What is the target? It is a polymerase beta nucleotidyltransferase domain-containing protein from Oceanospirillaceae, and the stretch used here may be one domain of a longer protein. The family it is named for transfers nucleotides onto other molecules.

Target sequence: MTNDGASSARELVLRLLSGALGPGIEVYVFGSRARGDACHASDLDVLLRSTTPIGFAELAEASERLSESDLPFSVDLLDDARISDAFRQRIDVDLVSWGRTD

What is being redesigned against it? A minibinder of 83 residues, built mainly from helices.

Starting binder sequence: SDEEEFERELEEILEELREEVREMLRNVRDDDLRRIIRFILREYEKQFRYDPDEDLSVDERIRRIRRQKDEILDQIREEIRRR

How far can the outcomes be trusted? Both the structures and the verdicts on binding come from computation, and no experiment has tested any of them.

Where does the binder sit? It covers a groove-like patch of the target made from two helices, nearby strands and loops. One helix offers Phe56, Ala57, Leu59, Ala60 and Ser63, with Glu61 and Glu64 adding negative charge. The strands bring Leu77 and Leu78 beside the acids Asp45, Asp76 and Asp79. Phe30, Arg82 and Ile83 come from loops, and Ala86, Phe87, Arg90 and Ile91 from a second helix. The binder's second helix supplies most of the contacts, with smaller contributions from the loop after it and from the third helix. Each round below tries one or two mutations on the reference, meaning the best design so far.

What happens when Glu43 to Met is made in the middle of the binder's second helix? The mutation is predicted to stabilize the complex strongly, and it becomes part of the reference. Glu43 sits close to the target's Asp76, a like charge, although its side chain also hydrogen-bonds to the backbone of Leu77. Met43 instead touches Phe56, Leu78 and Arg82. A likely reason is that an uncharged, greasy side chain suits this spot better than an acid beside an acid.

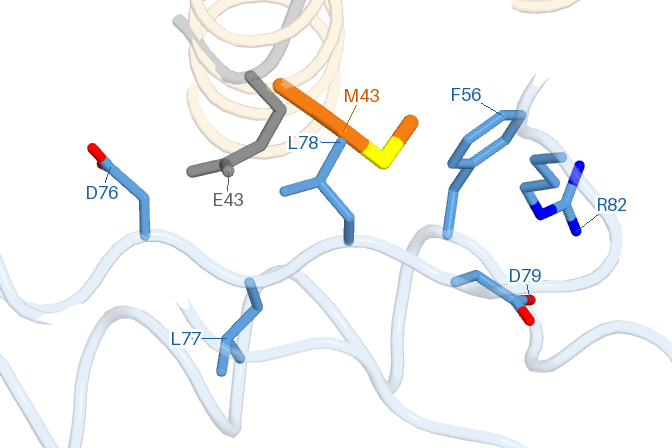
Glu43 to Met, with the old side chain in gray, the new one in orange and target residues including Phe56, Asp76, Leu78 and Arg82 in blue. Only one of the repeated predictions is pictured each time, with dashes for its possible hydrogen bonds; the description keeps to bonds found in a majority of the models.

Does the same position accept a polar side chain of similar length, Met43 to Gln? This mutation is predicted to destabilize the complex, so Met43 stays. Gln43 keeps its contact with the target's Leu78 but loses Phe56 and Arg82. Its polar amide probably gains less than Met's side chain does from a largely hydrophobic surface.

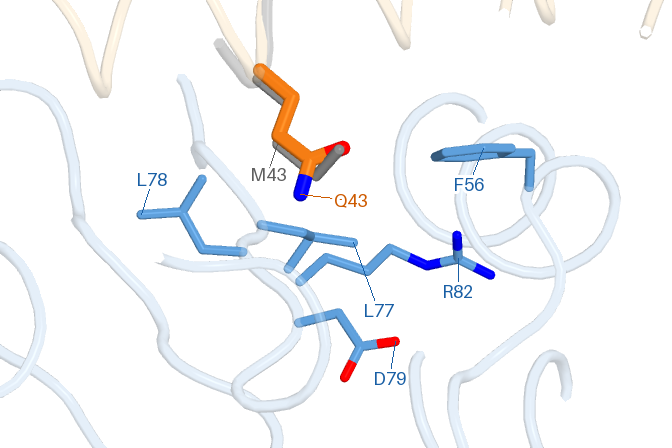
Met43 to Gln, shown with the target's Phe56, Leu77, Leu78, Asp79 and Arg82.

And if the side chain is hydrophobic but branched and shorter, as in Met43 to Ile? The complex is predicted to be strongly destabilized, and the reference is unchanged. Ile43, too, reaches only Leu78, giving up Phe56 and Arg82. Nearby, the binder's Ile36 and Glu79 gain contact with Phe56, which evidently does not compensate. Since Ile is greasy as well, hydrophobicity alone seems not to be enough here; Met's length may matter.

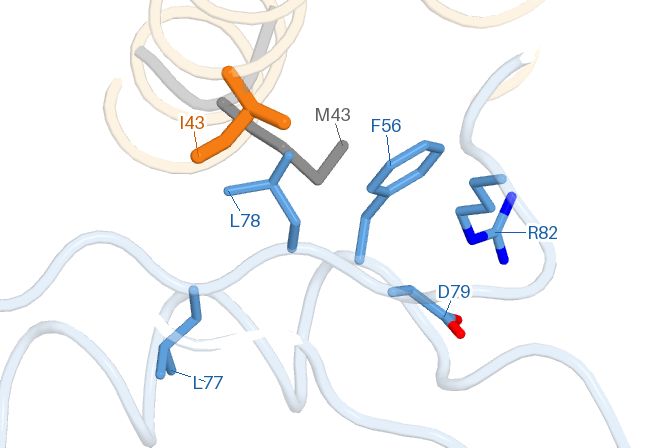
Met43 to Ile, shown with the target's Phe56, Leu77, Leu78, Asp79 and Arg82.

What does reversing a charge do in the loop after the second helix, with Glu54 to Lys? The predicted stability of the complex hardly changes, and the mutation is not kept. Neither Glu54 nor Lys54 holds a lasting contact with the target, which may be why the swap matters so little.

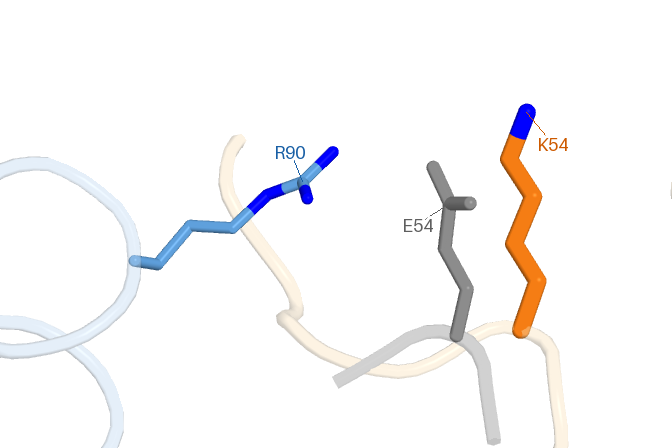
Glu54 to Lys, shown with the target's Arg90.

Can two positions on the second helix take different aromatic rings, Phe39 to Tyr together with Met43 to Trp? Together they are predicted to destabilize the complex, and neither is carried forward. Phe39 lies against Phe56, Leu59, Ala60, Ser63 and Leu77. Tyr39 keeps the first three and adds a side-chain hydrogen bond to the backbone of Leu77, but loses Ser63. Trp43 gains Ile83 while losing Phe56. Trp's bulk may fit poorly at 43, but the pair cannot show which mutation is at fault.

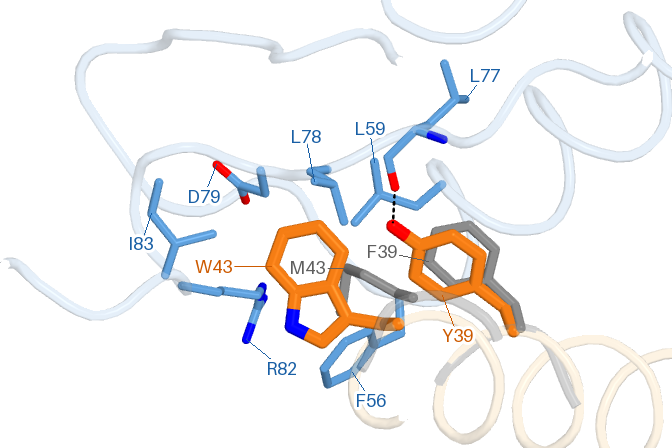
Phe39 to Tyr and Met43 to Trp, shown with target residues including Phe56, Leu59, Leu77, Leu78 and Ile83.

What if two basic residues on the second helix are replaced at once, Arg42 to Tyr and Lys46 to Met? A strong destabilization is predicted, and the reference keeps both basic residues. Arg42 forms salt bridges with the target's Asp43 and Asp76, and Lys46 does so with Asp45 and Asp76. Tyr42 retains a hydrogen bond to Asp76, while Met46 merely touches Asp76 and Leu78. Losing two positive charges beside a cluster of acids plausibly explains the result, though not how much each mutation contributes.

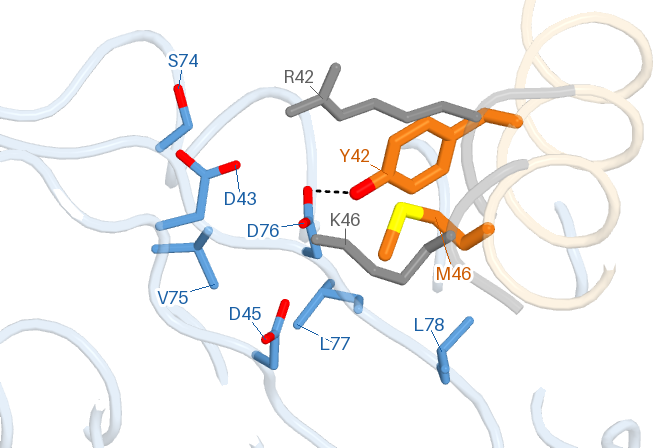
Arg42 to Tyr and Lys46 to Met, shown with target residues including Asp43, Asp45, Asp76 and Leu78.

How does the helix respond to Arg35 to Tyr, near its start, combined with Met43 to Thr? This pair is predicted to destabilize the complex strongly, and it is dropped. In the reference, Arg35 forms a salt bridge with the target's Glu64, and Met43 touches Phe56, Leu78 and Arg82. The model of the mutant is too uncertain to say what Tyr35 or Thr43 contacts. Lost charge pairing and lost hydrophobic contact could both contribute, but they cannot be separated.

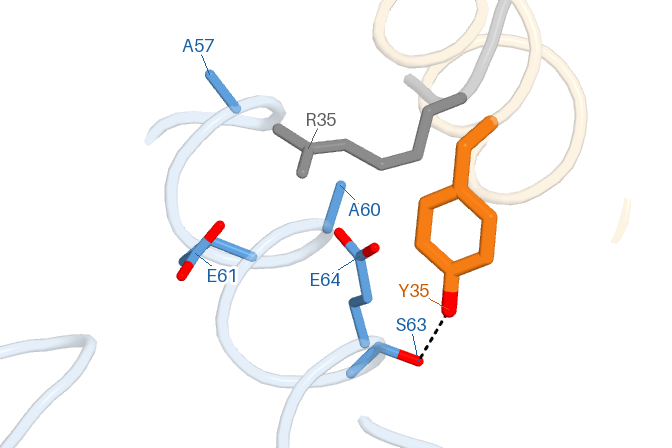
Arg35 to Tyr, shown with the target's Ala57, Ala60, Glu61, Ser63 and Glu64.

Would Phe39 to Tyr fare differently alongside Tyr50 to Met, at the far end of the same helix? This combination is predicted to stabilize the complex, and both mutations join the reference. Tyr39 keeps all of Phe39's contacts and adds a side-chain hydrogen bond to the backbone of the target's Leu77. Tyr50 touches Phe30, Gly31, Phe87, Arg90 and Ile91 and hydrogen-bonds to the target's Arg35. Met50 keeps only Phe30 and Phe87, while its own backbone hydrogen-bonds to Arg90. The added bond at 39 may help, but the gain belongs to the pair.

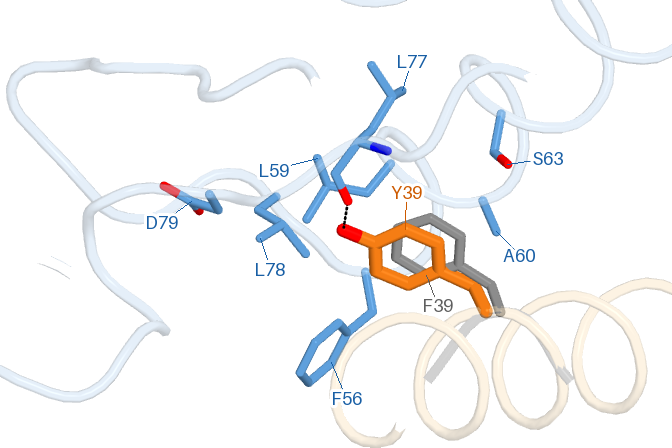
Phe39 to Tyr, shown with target residues including Phe56, Leu59, Ala60, Ser63 and Leu77.

What does a positive charge do in the loop beside the target's Arg90, with Pro52 to Arg? The complex is predicted to be about as stable as before, and Pro52 remains. Pro52 touches Ala86 and Arg90; Arg52 keeps only Arg90. Placing two like charges together would not be expected to help, yet no clear penalty appears, and the contacts do not settle why.

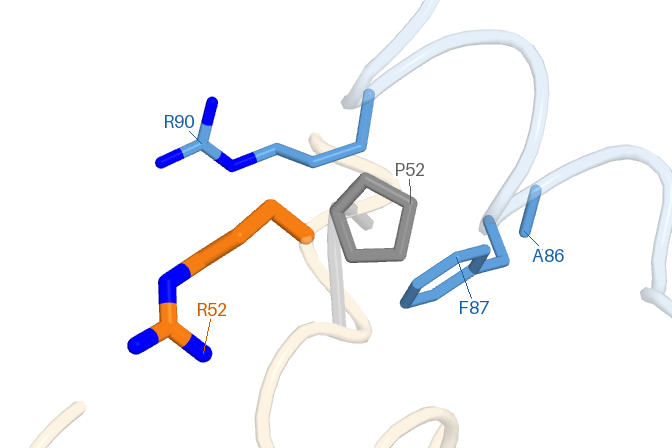
Pro52 to Arg, shown with the target's Ala86, Phe87 and Arg90.

How much does the charge at position 46 matter by itself, as tested by Lys46 to Gln? Removing it is predicted to destabilize the complex, so Lys46 stays. Its salt bridges with the target's Asp45 and Asp76 give way to a hydrogen bond with Asp45 and contact with Asp76 and Leu78. A neutral amide probably pairs less strongly with these acids than a positive charge does.

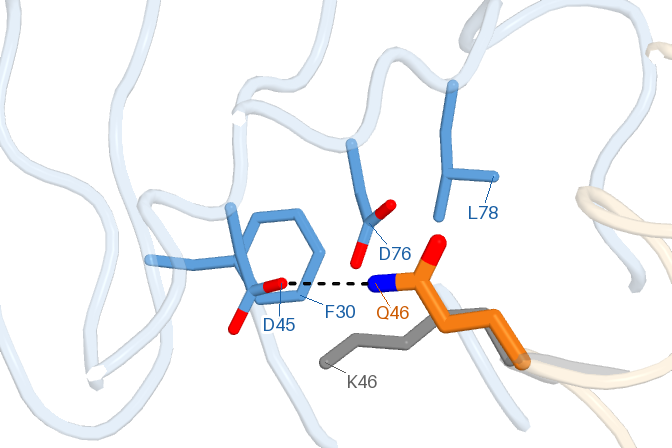
Lys46 to Gln, shown with the target's Phe30, Asp45, Asp76 and Leu78.

If a base at position 52 meets Arg90, what about an acid, Pro52 to Asp? Again the predicted stability stays about the same, and the reference does not change. Asp52 forms a salt bridge with the target's Arg90 but loses Pro52's contact with Ala86. The gain and the loss may roughly cancel.

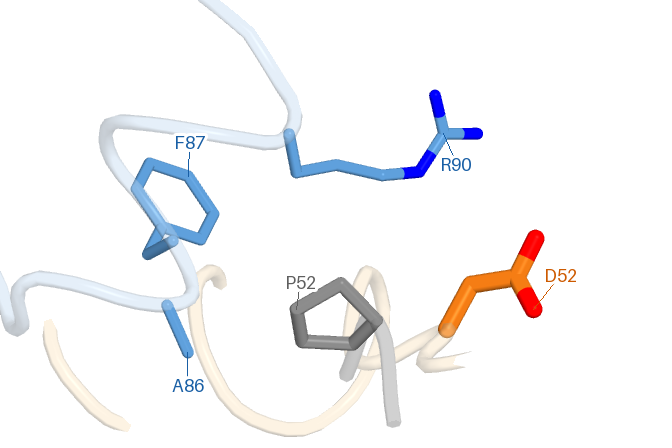
Pro52 to Asp, shown with the target's Ala86, Phe87 and Arg90.

Can a smaller, more polar ring replace the one at position 39, with Tyr39 to His? The complex is predicted to be strongly destabilized, and Tyr39 stays. His39 still touches the target's Leu59 and Ala60 and hydrogen-bonds to Ser63, but it loses Phe56 and Leu77, including the bond to Leu77's backbone. A smaller, more polar ring likely fills this hydrophobic pocket less well.

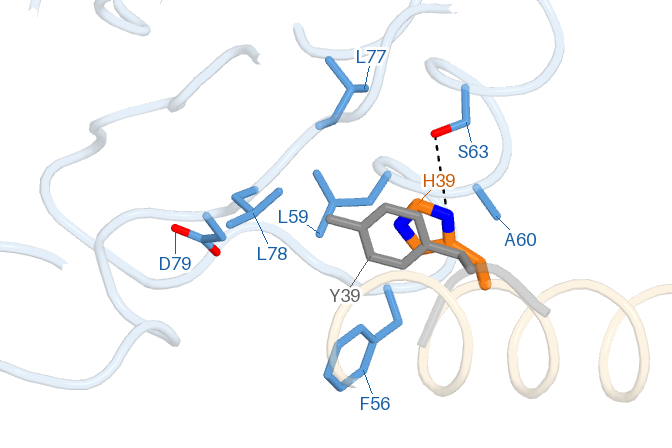
Tyr39 to His, shown with target residues including Phe56, Leu59, Ala60, Ser63 and Leu77.

What follows from Gln47 to Ile, on the second helix, made together with Ile72 to Val on the third? Stabilization is predicted, and the reference takes up both mutations. Gln47 touches the target's Ile83 and Phe87, whereas Ile47 touches Leu78 and Phe87. Residue 72 has no lasting contact with the target before or after. A greasy side chain at 47 plausibly suits these neighbors, but Val72 could still act through the binder's own packing, so the credit is shared.

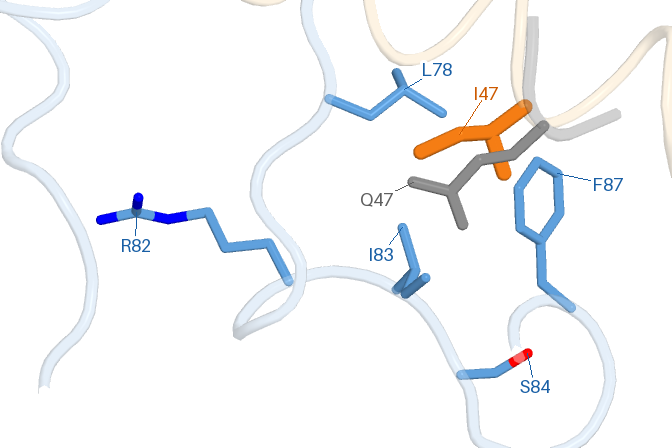
Gln47 to Ile, shown with target residues including Leu78, Arg82, Ile83 and Phe87.

Is Arg42 needed when Lys46 is left in place, as in Arg42 to Tyr alone? The mutation is predicted to destabilize the complex, and Arg42 is retained. Its salt bridge with the target's Asp76 becomes a hydrogen bond and direct contact from Tyr42. Lys46 gains a salt bridge with Asp43, but that does not rescue the design. Here too, a positive charge seems to suit the acids better than a neutral ring.

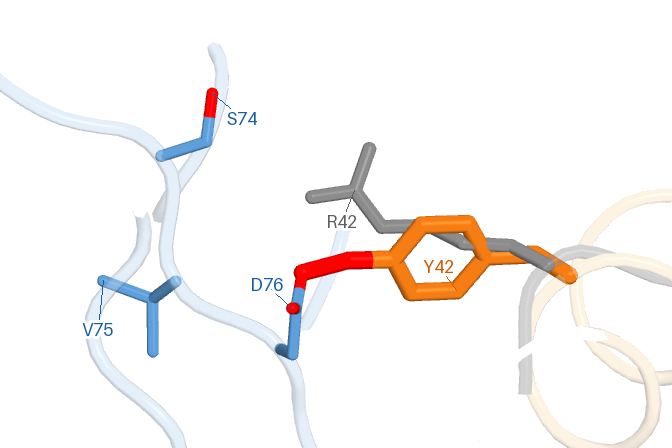
Arg42 to Tyr, shown with the target's Ser74, Val75 and Asp76.

What happens when Tyr39 to Phe restores the original ring while Gln75 to Ile changes the third helix? The pair is predicted to stabilize the complex, and both mutations enter the reference. Phe39 gives up the hydrogen bond to the backbone of the target's Leu77 but touches Leu77 itself, along with Phe56, Leu59, Ala60 and Ser63. Ile75 meets Phe56, just as Gln75 does. More hydrophobic surface around Phe56 may help, though neither mutation has been tested alone.

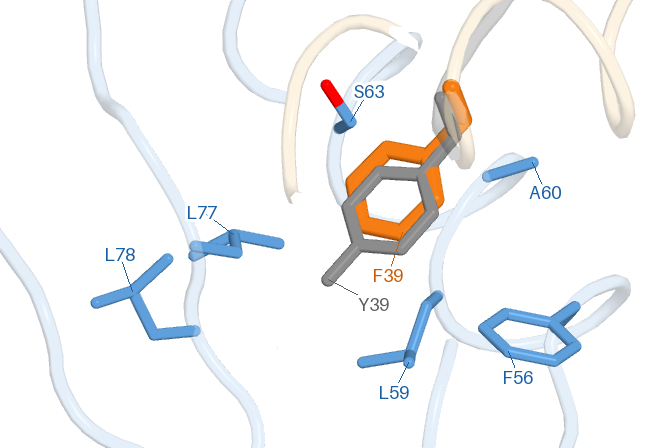
Tyr39 to Phe, shown with the target's Phe56, Leu59, Ala60, Ser63, Leu77 and Leu78.

Do Glu9 to Ala, on the first helix, and Glu54 to Pro, in the loop, shift the balance? Predicted stability is essentially unaltered, and neither is adopted. Residue 9 has no lasting contact with the target in either form. Glu54 now touches Ala86, and Pro54 loses that contact, which appears to be worth little.

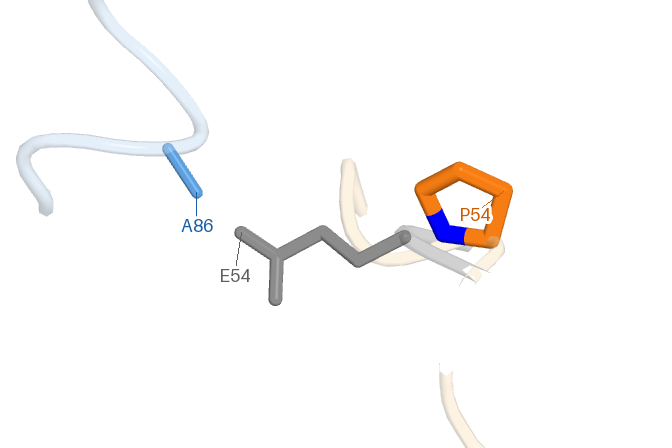
Glu54 to Pro, shown with the target's Ala86.

What do two small polar replacements do, Glu45 to Ser on the second helix and Asp51 to Ser in the loop? The complex is predicted to be neither clearly stabilized nor destabilized, and the reference stands. Residue 45 makes no lasting target contact in either form. The backbone of Asp51 hydrogen-bonds to the target's Arg90, and Ser51 loses this bond. It seems to contribute little, at least in this pairing.

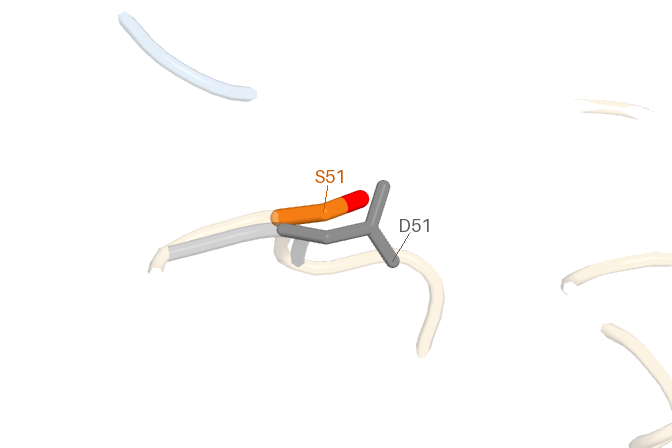
Asp51 to Ser, with no target residue close enough to be drawn.

Can the start of the second helix change charge, with Asp31 to Arg and Arg35 to Leu? Little change in stability is predicted, and both original residues stay. Arg35 forms salt bridges with the target's Glu61 and Glu64; Leu35 keeps only contact with Glu64. Residue 31 has no lasting target contact in either form. The contacts alone do not explain why losing the salt bridges costs so little.

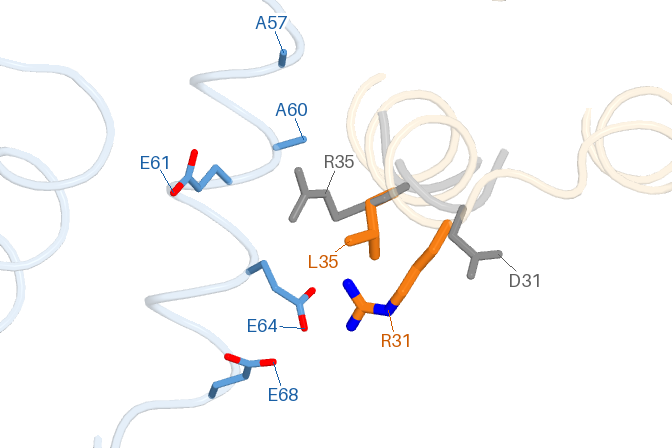
Asp31 to Arg and Arg35 to Leu, shown with the target's Ala57, Ala60, Glu61, Glu64 and Glu68.

Which design comes out best? It is the reference that carries Met43, Ile47, Met50, Val72 and Ile75, with Phe39 back as it began. Compared with the starting design, it is predicted to be strongly stabilized in complex with the target.

Final binder sequence: SDEEEFERELEEILEELREEVREMLRNVRDDDLRRIIRFILRMYEKIFRMDPDEDLSVDERIRRIRRQKDEVLDIIREEIRRR

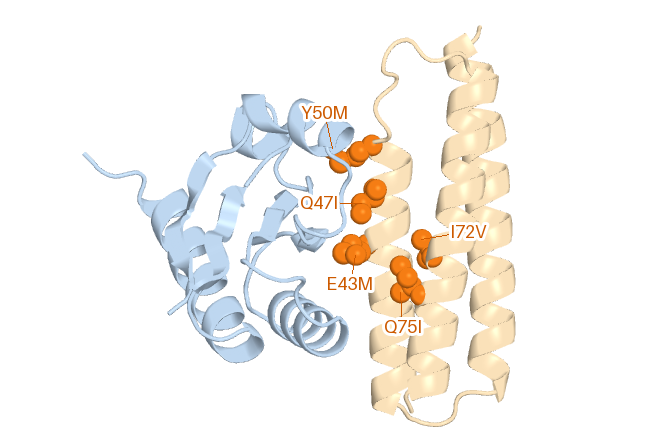
The whole final complex, with the target in pale blue, the binder in pale orange and the side chains that differ from the start as orange spheres.

So what does this target want from a binder? The predictions favor a second helix with a hydrophobic face flanked by positive charge. At position 43 they favor Met, near Leu78 and Arg82: Glu, Gln and Ile all do worse in direct comparisons, while Trp and Thr fail only in company. At position 39 they favor Phe or Tyr against Phe56, Leu59 and Ala60; His is strongly disfavored, and the choice between Phe and Tyr remains open.

Where should charge go? Arg42 and Lys46 face the target's acids, and neutral replacements are predicted to weaken binding at each position. An acid near Asp76 is best avoided. Arg35 also pairs with acids, but its importance is unclear, because both tests there include a second mutation.

What remains uncertain? Ile47, Met50 and Ile75 suit their hydrophobic surroundings and appear in improved designs, but each arrived with a partner. The loop at positions 51, 52 and 54 seems tolerant, so the predictions favor attention to the helix first.